# Editing a minibinder against a Lentisphaerota nucleotidyltransferase family protein

A phenylalanine sits on one of the target's helices, with a leucine, a second phenylalanine and a methionine nearby and several acidic residues farther along. The target is a nucleotidyltransferase family protein from unclassified Lentisphaerota, and the sequence shown may be just one domain of it.

Target sequence: MPQLNRLTKLSNAIRQMARRHNVAKVYVFGSCARGEENAESDIDILVEPNDQASLFDFMNLQDDLENLLQSKVDLVSKRGLHPYIKDDILKEAIEL

The binder is a helical miniprotein of 70 residues.

Starting design: QDREEELVELFRELVDRAEERGYTPETVARALASFDPELFEEIFEAVRNRPERNDFAREVLAEMEYYASQ

All structures and binding changes described here are computational predictions, not experimental observations. Each round edits the template, meaning the best binder so far, and is compared with it. The first template is the starting design, which has no reliably predicted placement on the target.

## Round 1: R17→N and Y23→H

With R17→N in the binder's first helix and Y23→H in the following loop, predicted binding is essentially unchanged. In the new model, N17 rests against target F56, while H23 only grazes target M59 and D63. These contacts bring no net benefit, and neither edit is kept.

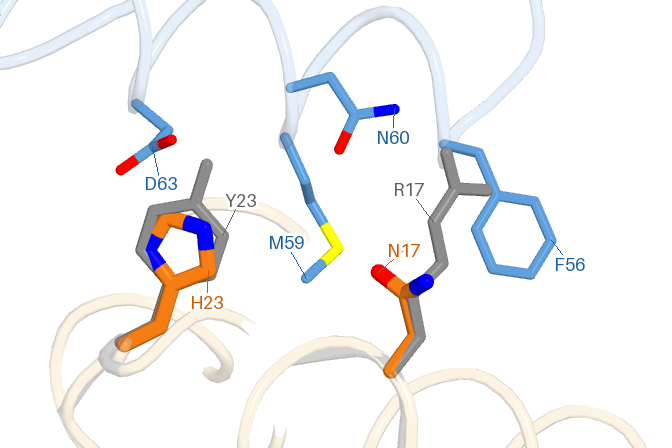
Y23→H and R17→N near target F56, M59, N60 and D63, with the old binder overlaid on the new pose, old side chains in gray, new ones in orange and target residues in blue. The close-ups each come from a single predicted structure, whose polar contacts are dashed; some don't hold up in repeat predictions, and the text doesn't count them.

## Round 2: L39→V

Shortening a side chain in the binder's third helix with L39→V leaves predicted binding about where it was. Valine is smaller and less suited to a helix than leucine, but neither design docks convincingly, so there are no dependable contacts to compare. The template stands.

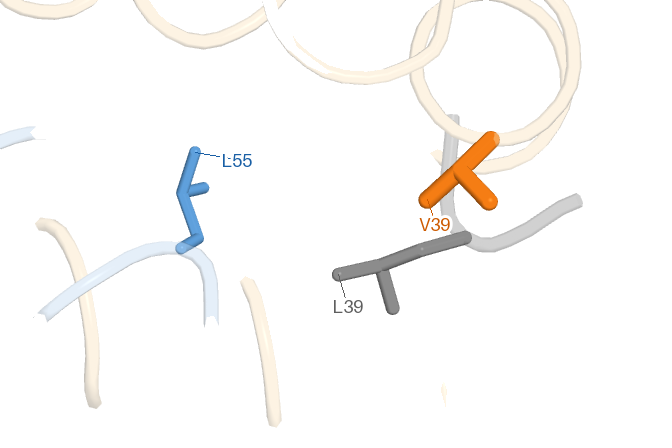
L39→V, shown with target L55.

## Round 3: L39→I

L39→I also makes no appreciable difference to predicted binding. Isoleucine keeps leucine's volume while moving the branch closer to the backbone, and it makes no consistent contact with the target. Taken with valine, this suggests that side-chain shape here is not what limits the design. L39 stays.

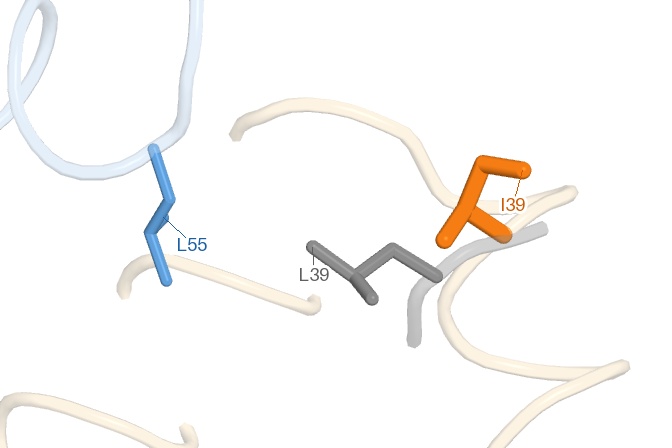
L39→I, shown with target L55.

## Round 4: L10→W and Y23→T

Pairing L10→W in the first helix with Y23→T in the loop gives neither a predicted gain nor a loss. One edit adds a large aromatic ring, and the other trades a ring for a small polar group. The binder's placement remains uncertain, and both edits are dropped.

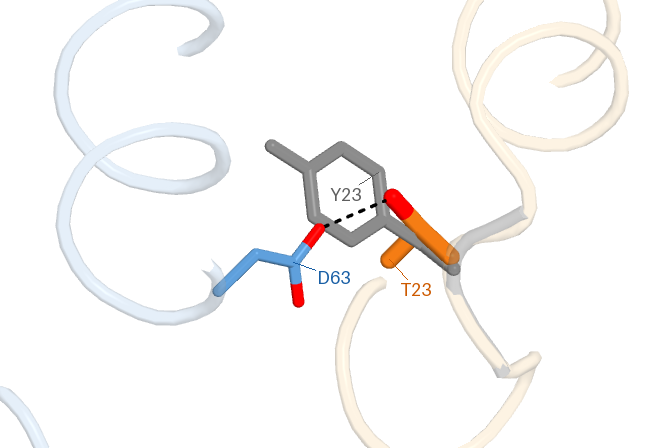
Y23→T near target D63, with the old binder overlaid on the new pose.

## Round 5: F35→K

F35→K, in the binder's second helix, reduces predicted binding. A flat, nonpolar ring gives way to a flexible, charged chain, which may remove a surface useful for folding or docking. Neither design has a trustworthy pose, so contacts cannot confirm this. The template keeps F35.

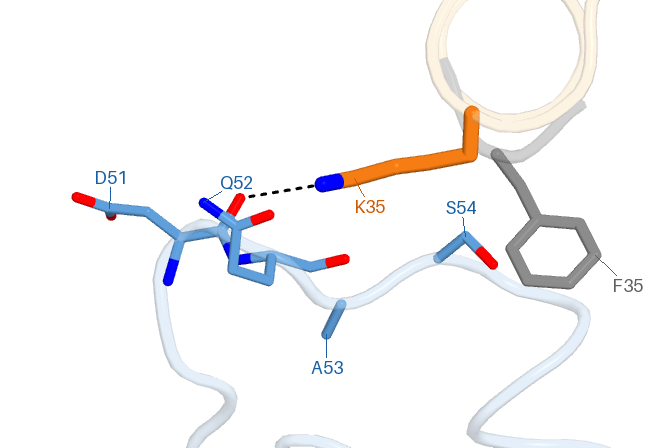
F35→K, shown with target D51, Q52, A53 and S54.

## Round 6: R21→V

Predicted binding holds roughly level with R21→V, late in the binder's first helix. The edit removes a positive charge and most of the side chain's reach, yet the binder is as poorly placed as before. It is not carried forward.

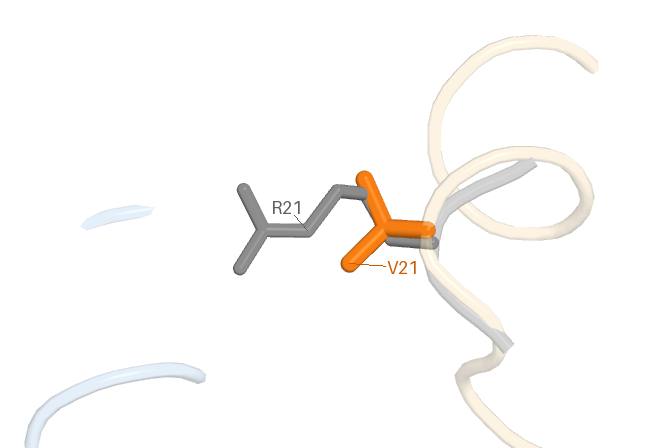
R21→V, with the old binder overlaid on the new pose and no target residue close enough to draw.

## Round 7: R21→I

R21→I likewise leaves predicted binding effectively unchanged. Isoleucine offers a little more nonpolar surface than valine, but still no definite pose emerges. R21 remains, although comparisons between undocked designs say little about what it might do within an interface.

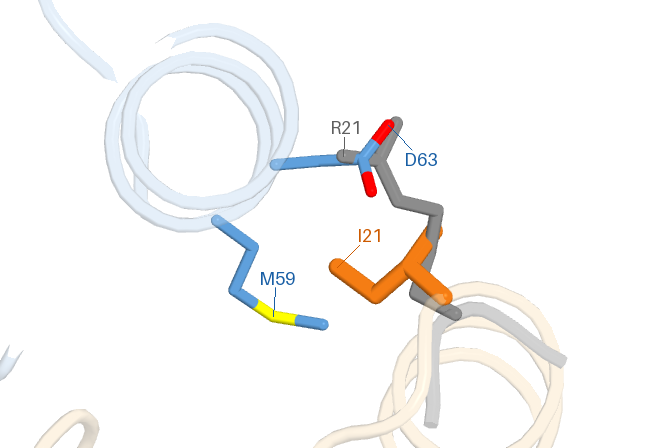
R21→I near target M59 and D63, with the old binder overlaid on the new pose.

## Round 8: R21→N and F35→Q

Together, R21→N and F35→Q bring a predicted loss. Both install neutral amides, and there is no reliable pose to explain the result. The earlier edits at these binder positions make loss of the phenylalanine the likelier cause, though this pair cannot establish it. Both are discarded.

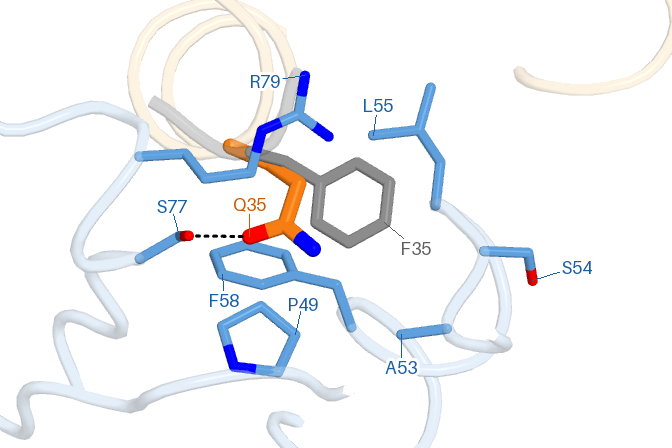
F35→Q, shown with target P49, A53, S54, L55, F58, S77 and R79.

## Round 9: L10→N

L10→N has little effect on predicted binding. The small polar asparagine replaces a hydrophobic residue in the binder's first helix and finds no lasting partner on the target. With nothing gained, the template retains L10.

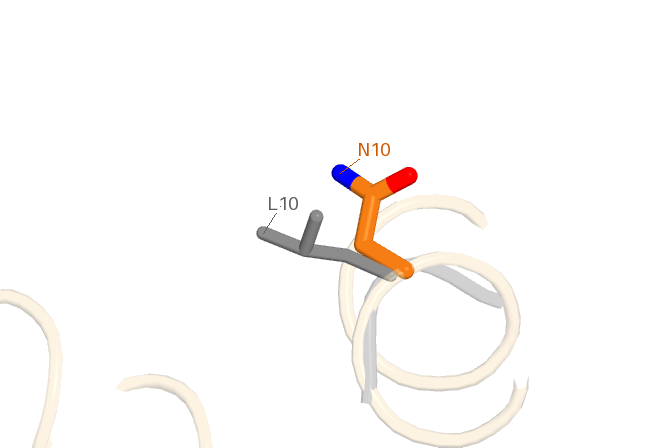
L10→N, with the old binder overlaid on the new pose and no target residue near enough to show.

## Round 10: F35→L

Predicted binding is reduced by F35→L, even though leucine is also hydrophobic. Again the pose is too uncertain to supply an explanation. Designs with lysine, glutamine and leucine at this binder position all fare worse, suggesting that the size or flat shape of the ring matters as well as its nonpolar character. F35 is retained.

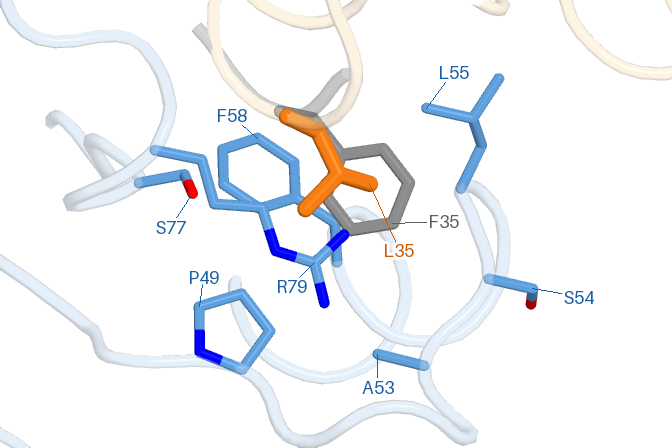
F35→L, shown with target P49, A53, S54, L55, F58, S77 and R79.

## Round 11: Y23→L and R53→E

Combining Y23→L and R53→E, both in binder loops, improves predicted binding. Where the template had no dependable pose, L23 now lies against target M59 and D63. A compact nonpolar side chain plausibly suits the methionine, and the earlier designs carrying histidine or threonine here gave no gain.

Binder E53 has no persistent target contact, but its charge reversal could act indirectly, so neither edit can take sole credit. Both enter the template.

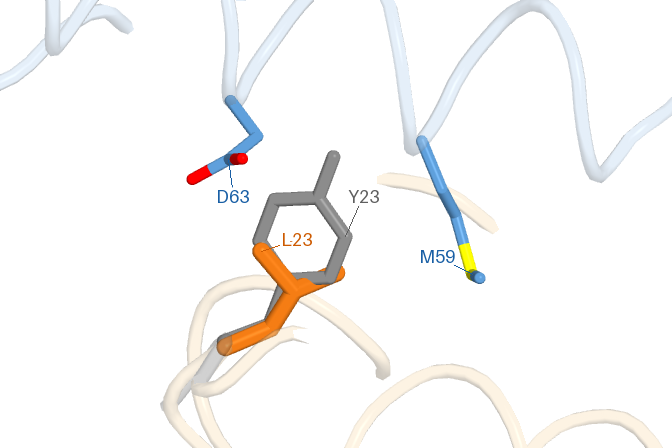
Y23→L near target M59 and D63, with the old binder overlaid on the new pose.

## Round 12: T27→S

Removing a methyl group from the binder's second helix with T27→S yields a predicted gain. T27 packs against target Q62, whereas S27 hydrogen-bonds to that residue through its backbone. Nearby, binder V28 now meets target M59, and binder R30 hydrogen-bonds to target Q62 and leans on target K72.

The smaller residue may let the helix settle closer, bringing its neighbors into play. S27 joins the template.

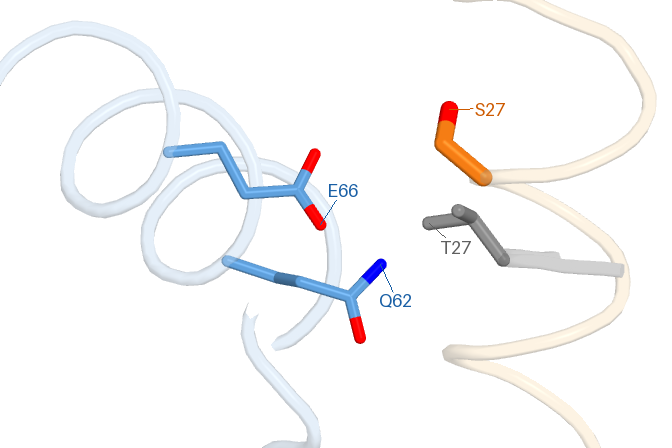
T27→S, shown with target Q62 and E66.

## Round 13: V28→W

V28→W causes a large predicted loss. In the template, this second-helix valine sits against target M59; with tryptophan, the binder no longer has a credible pose. The likely reason is crowding, since a space that fits valine may have no room for a double ring. The template keeps V28.

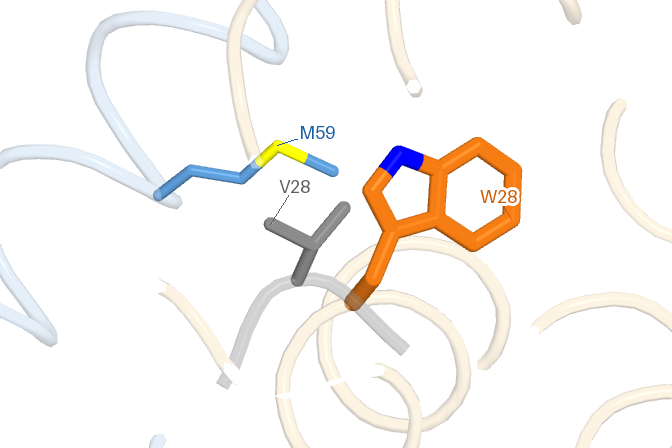
V28→W, shown with target M59.

## Round 14: E13→Y

With E13→Y in the binder's first helix, predicted binding is sharply reduced. E13 lies against target F56, a contact glutamate can make through the nonpolar stem of its side chain. Tyrosine could in principle pair with that ring, but the pose becomes unreliable. Its rigid bulk may fit poorly, or the lost charge may matter; the contacts do not distinguish these possibilities. E13 stays.

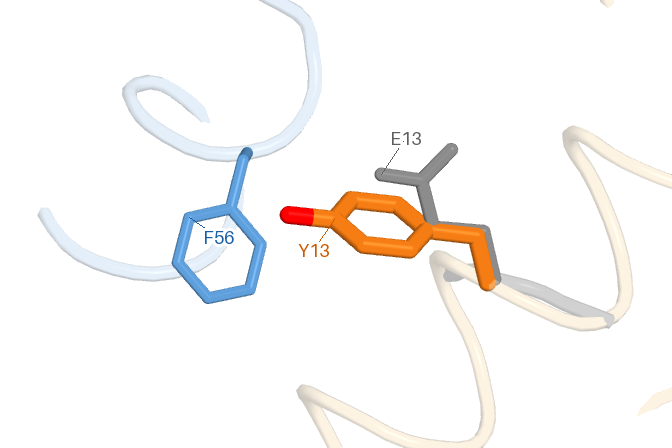
E13→Y, shown with target F56.

## Round 15: P37→L

P37→L, at the start of the binder's third helix, greatly improves predicted binding. Proline only brushes target G80. Leucine packs against target G80, L81 and H82 and forms a backbone-to-backbone hydrogen bond with target R79. Binder S34 also gains packing on target V76, and the backbones of binder S34 and F35 hydrogen-bond to target S77.

Unlike proline, leucine has a backbone NH to donate and a side chain that extends outward. Together these probably help this stretch of the binder seat along the target's strand and the residues beyond it. L37 is carried forward.

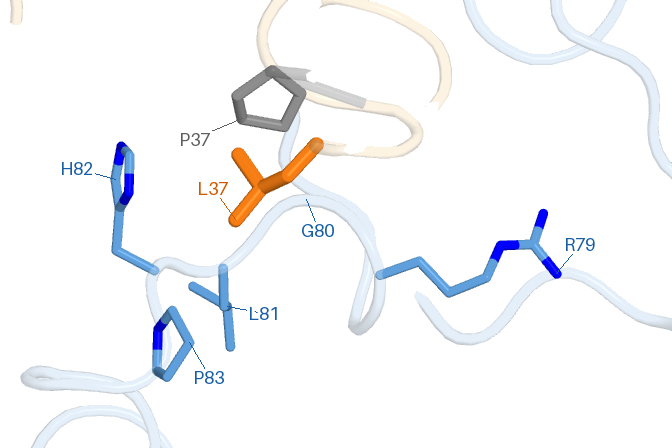
P37→L, shown with target R79, G80, L81, H82 and P83.

## Round 16: E26→M

A large predicted loss follows E26→M in the binder's second helix. E26 forms a salt bridge with target K72, which uncharged methionine cannot replace, and M26 makes no stable contact. Binder L10 and E13 also lose their packing on target F56, and binder L14 loses target M59. The charge pair therefore seems to help orient the whole binder. The template keeps E26.

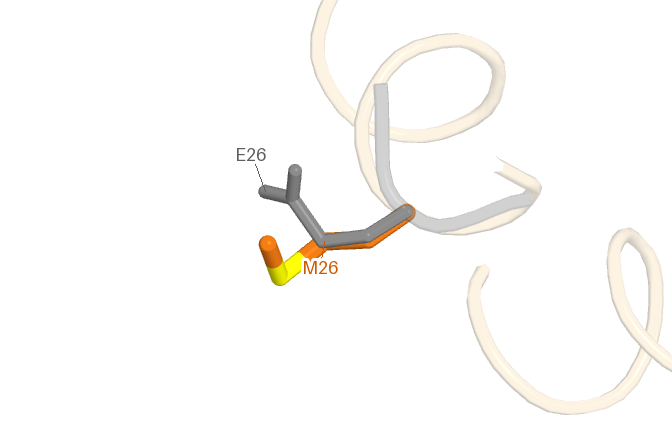
E26→M, with the old binder overlaid on the new pose and no target residue within drawing range.

## The final design

The best design is the template from round 15, carrying Y23→L, T27→S, P37→L and R53→E. Its predicted binding is greatly improved over the start, and its interface is modelled with confidence.

Final sequence: QDREEELVELFRELVDRAEERGLTPESVARALASFDLELFEEIFEAVRNRPEENDFAREVLAEMEYYASQ

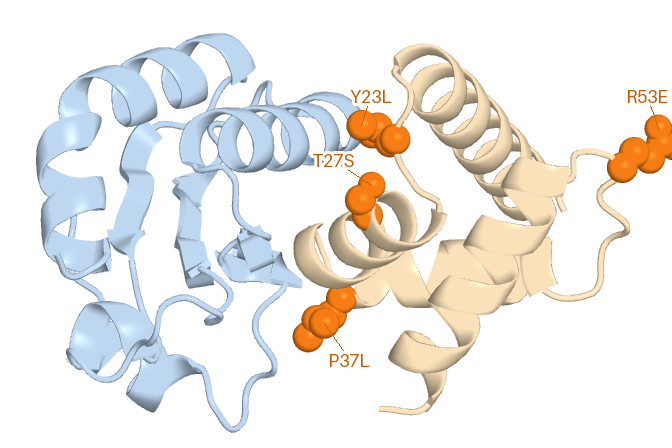
The whole final complex, with the target in pale blue, the binder in pale orange and side chains that differ from the start as orange spheres.

## What this target wants from a binder

The predictions favor close-fitting nonpolar coverage of target L55, F56, F58 and M59. Binder L10, E13, L14 and R17 surround target F56, while binder L14, A18, L23, V28 and A31 cover target M59. Binder L32 and F35 meet target L55, and F35 also reaches target F58. An aromatic ring is preferred at binder position 35, although its replacements were tested only before a pose emerged.

Around this patch, the models favor complementary charges. Binder E26 pairs with target K72, binder R21 with target D63 and D64, binder R30 with target E66 and D74, and binder D36 with target R79. Of these pairs, only the first was tested in a docked template.

Backbone access also appears valuable. Small serine at binder position 27 suits the approach to target Q62, and leucine at position 37 supports hydrogen bonding along target S77 to G80 while covering target L81 and H82. The predictions argue against proline at binder position 37, bulky rings at 13 and 28, and giving up either the ring at 35 or the negative charge at 26.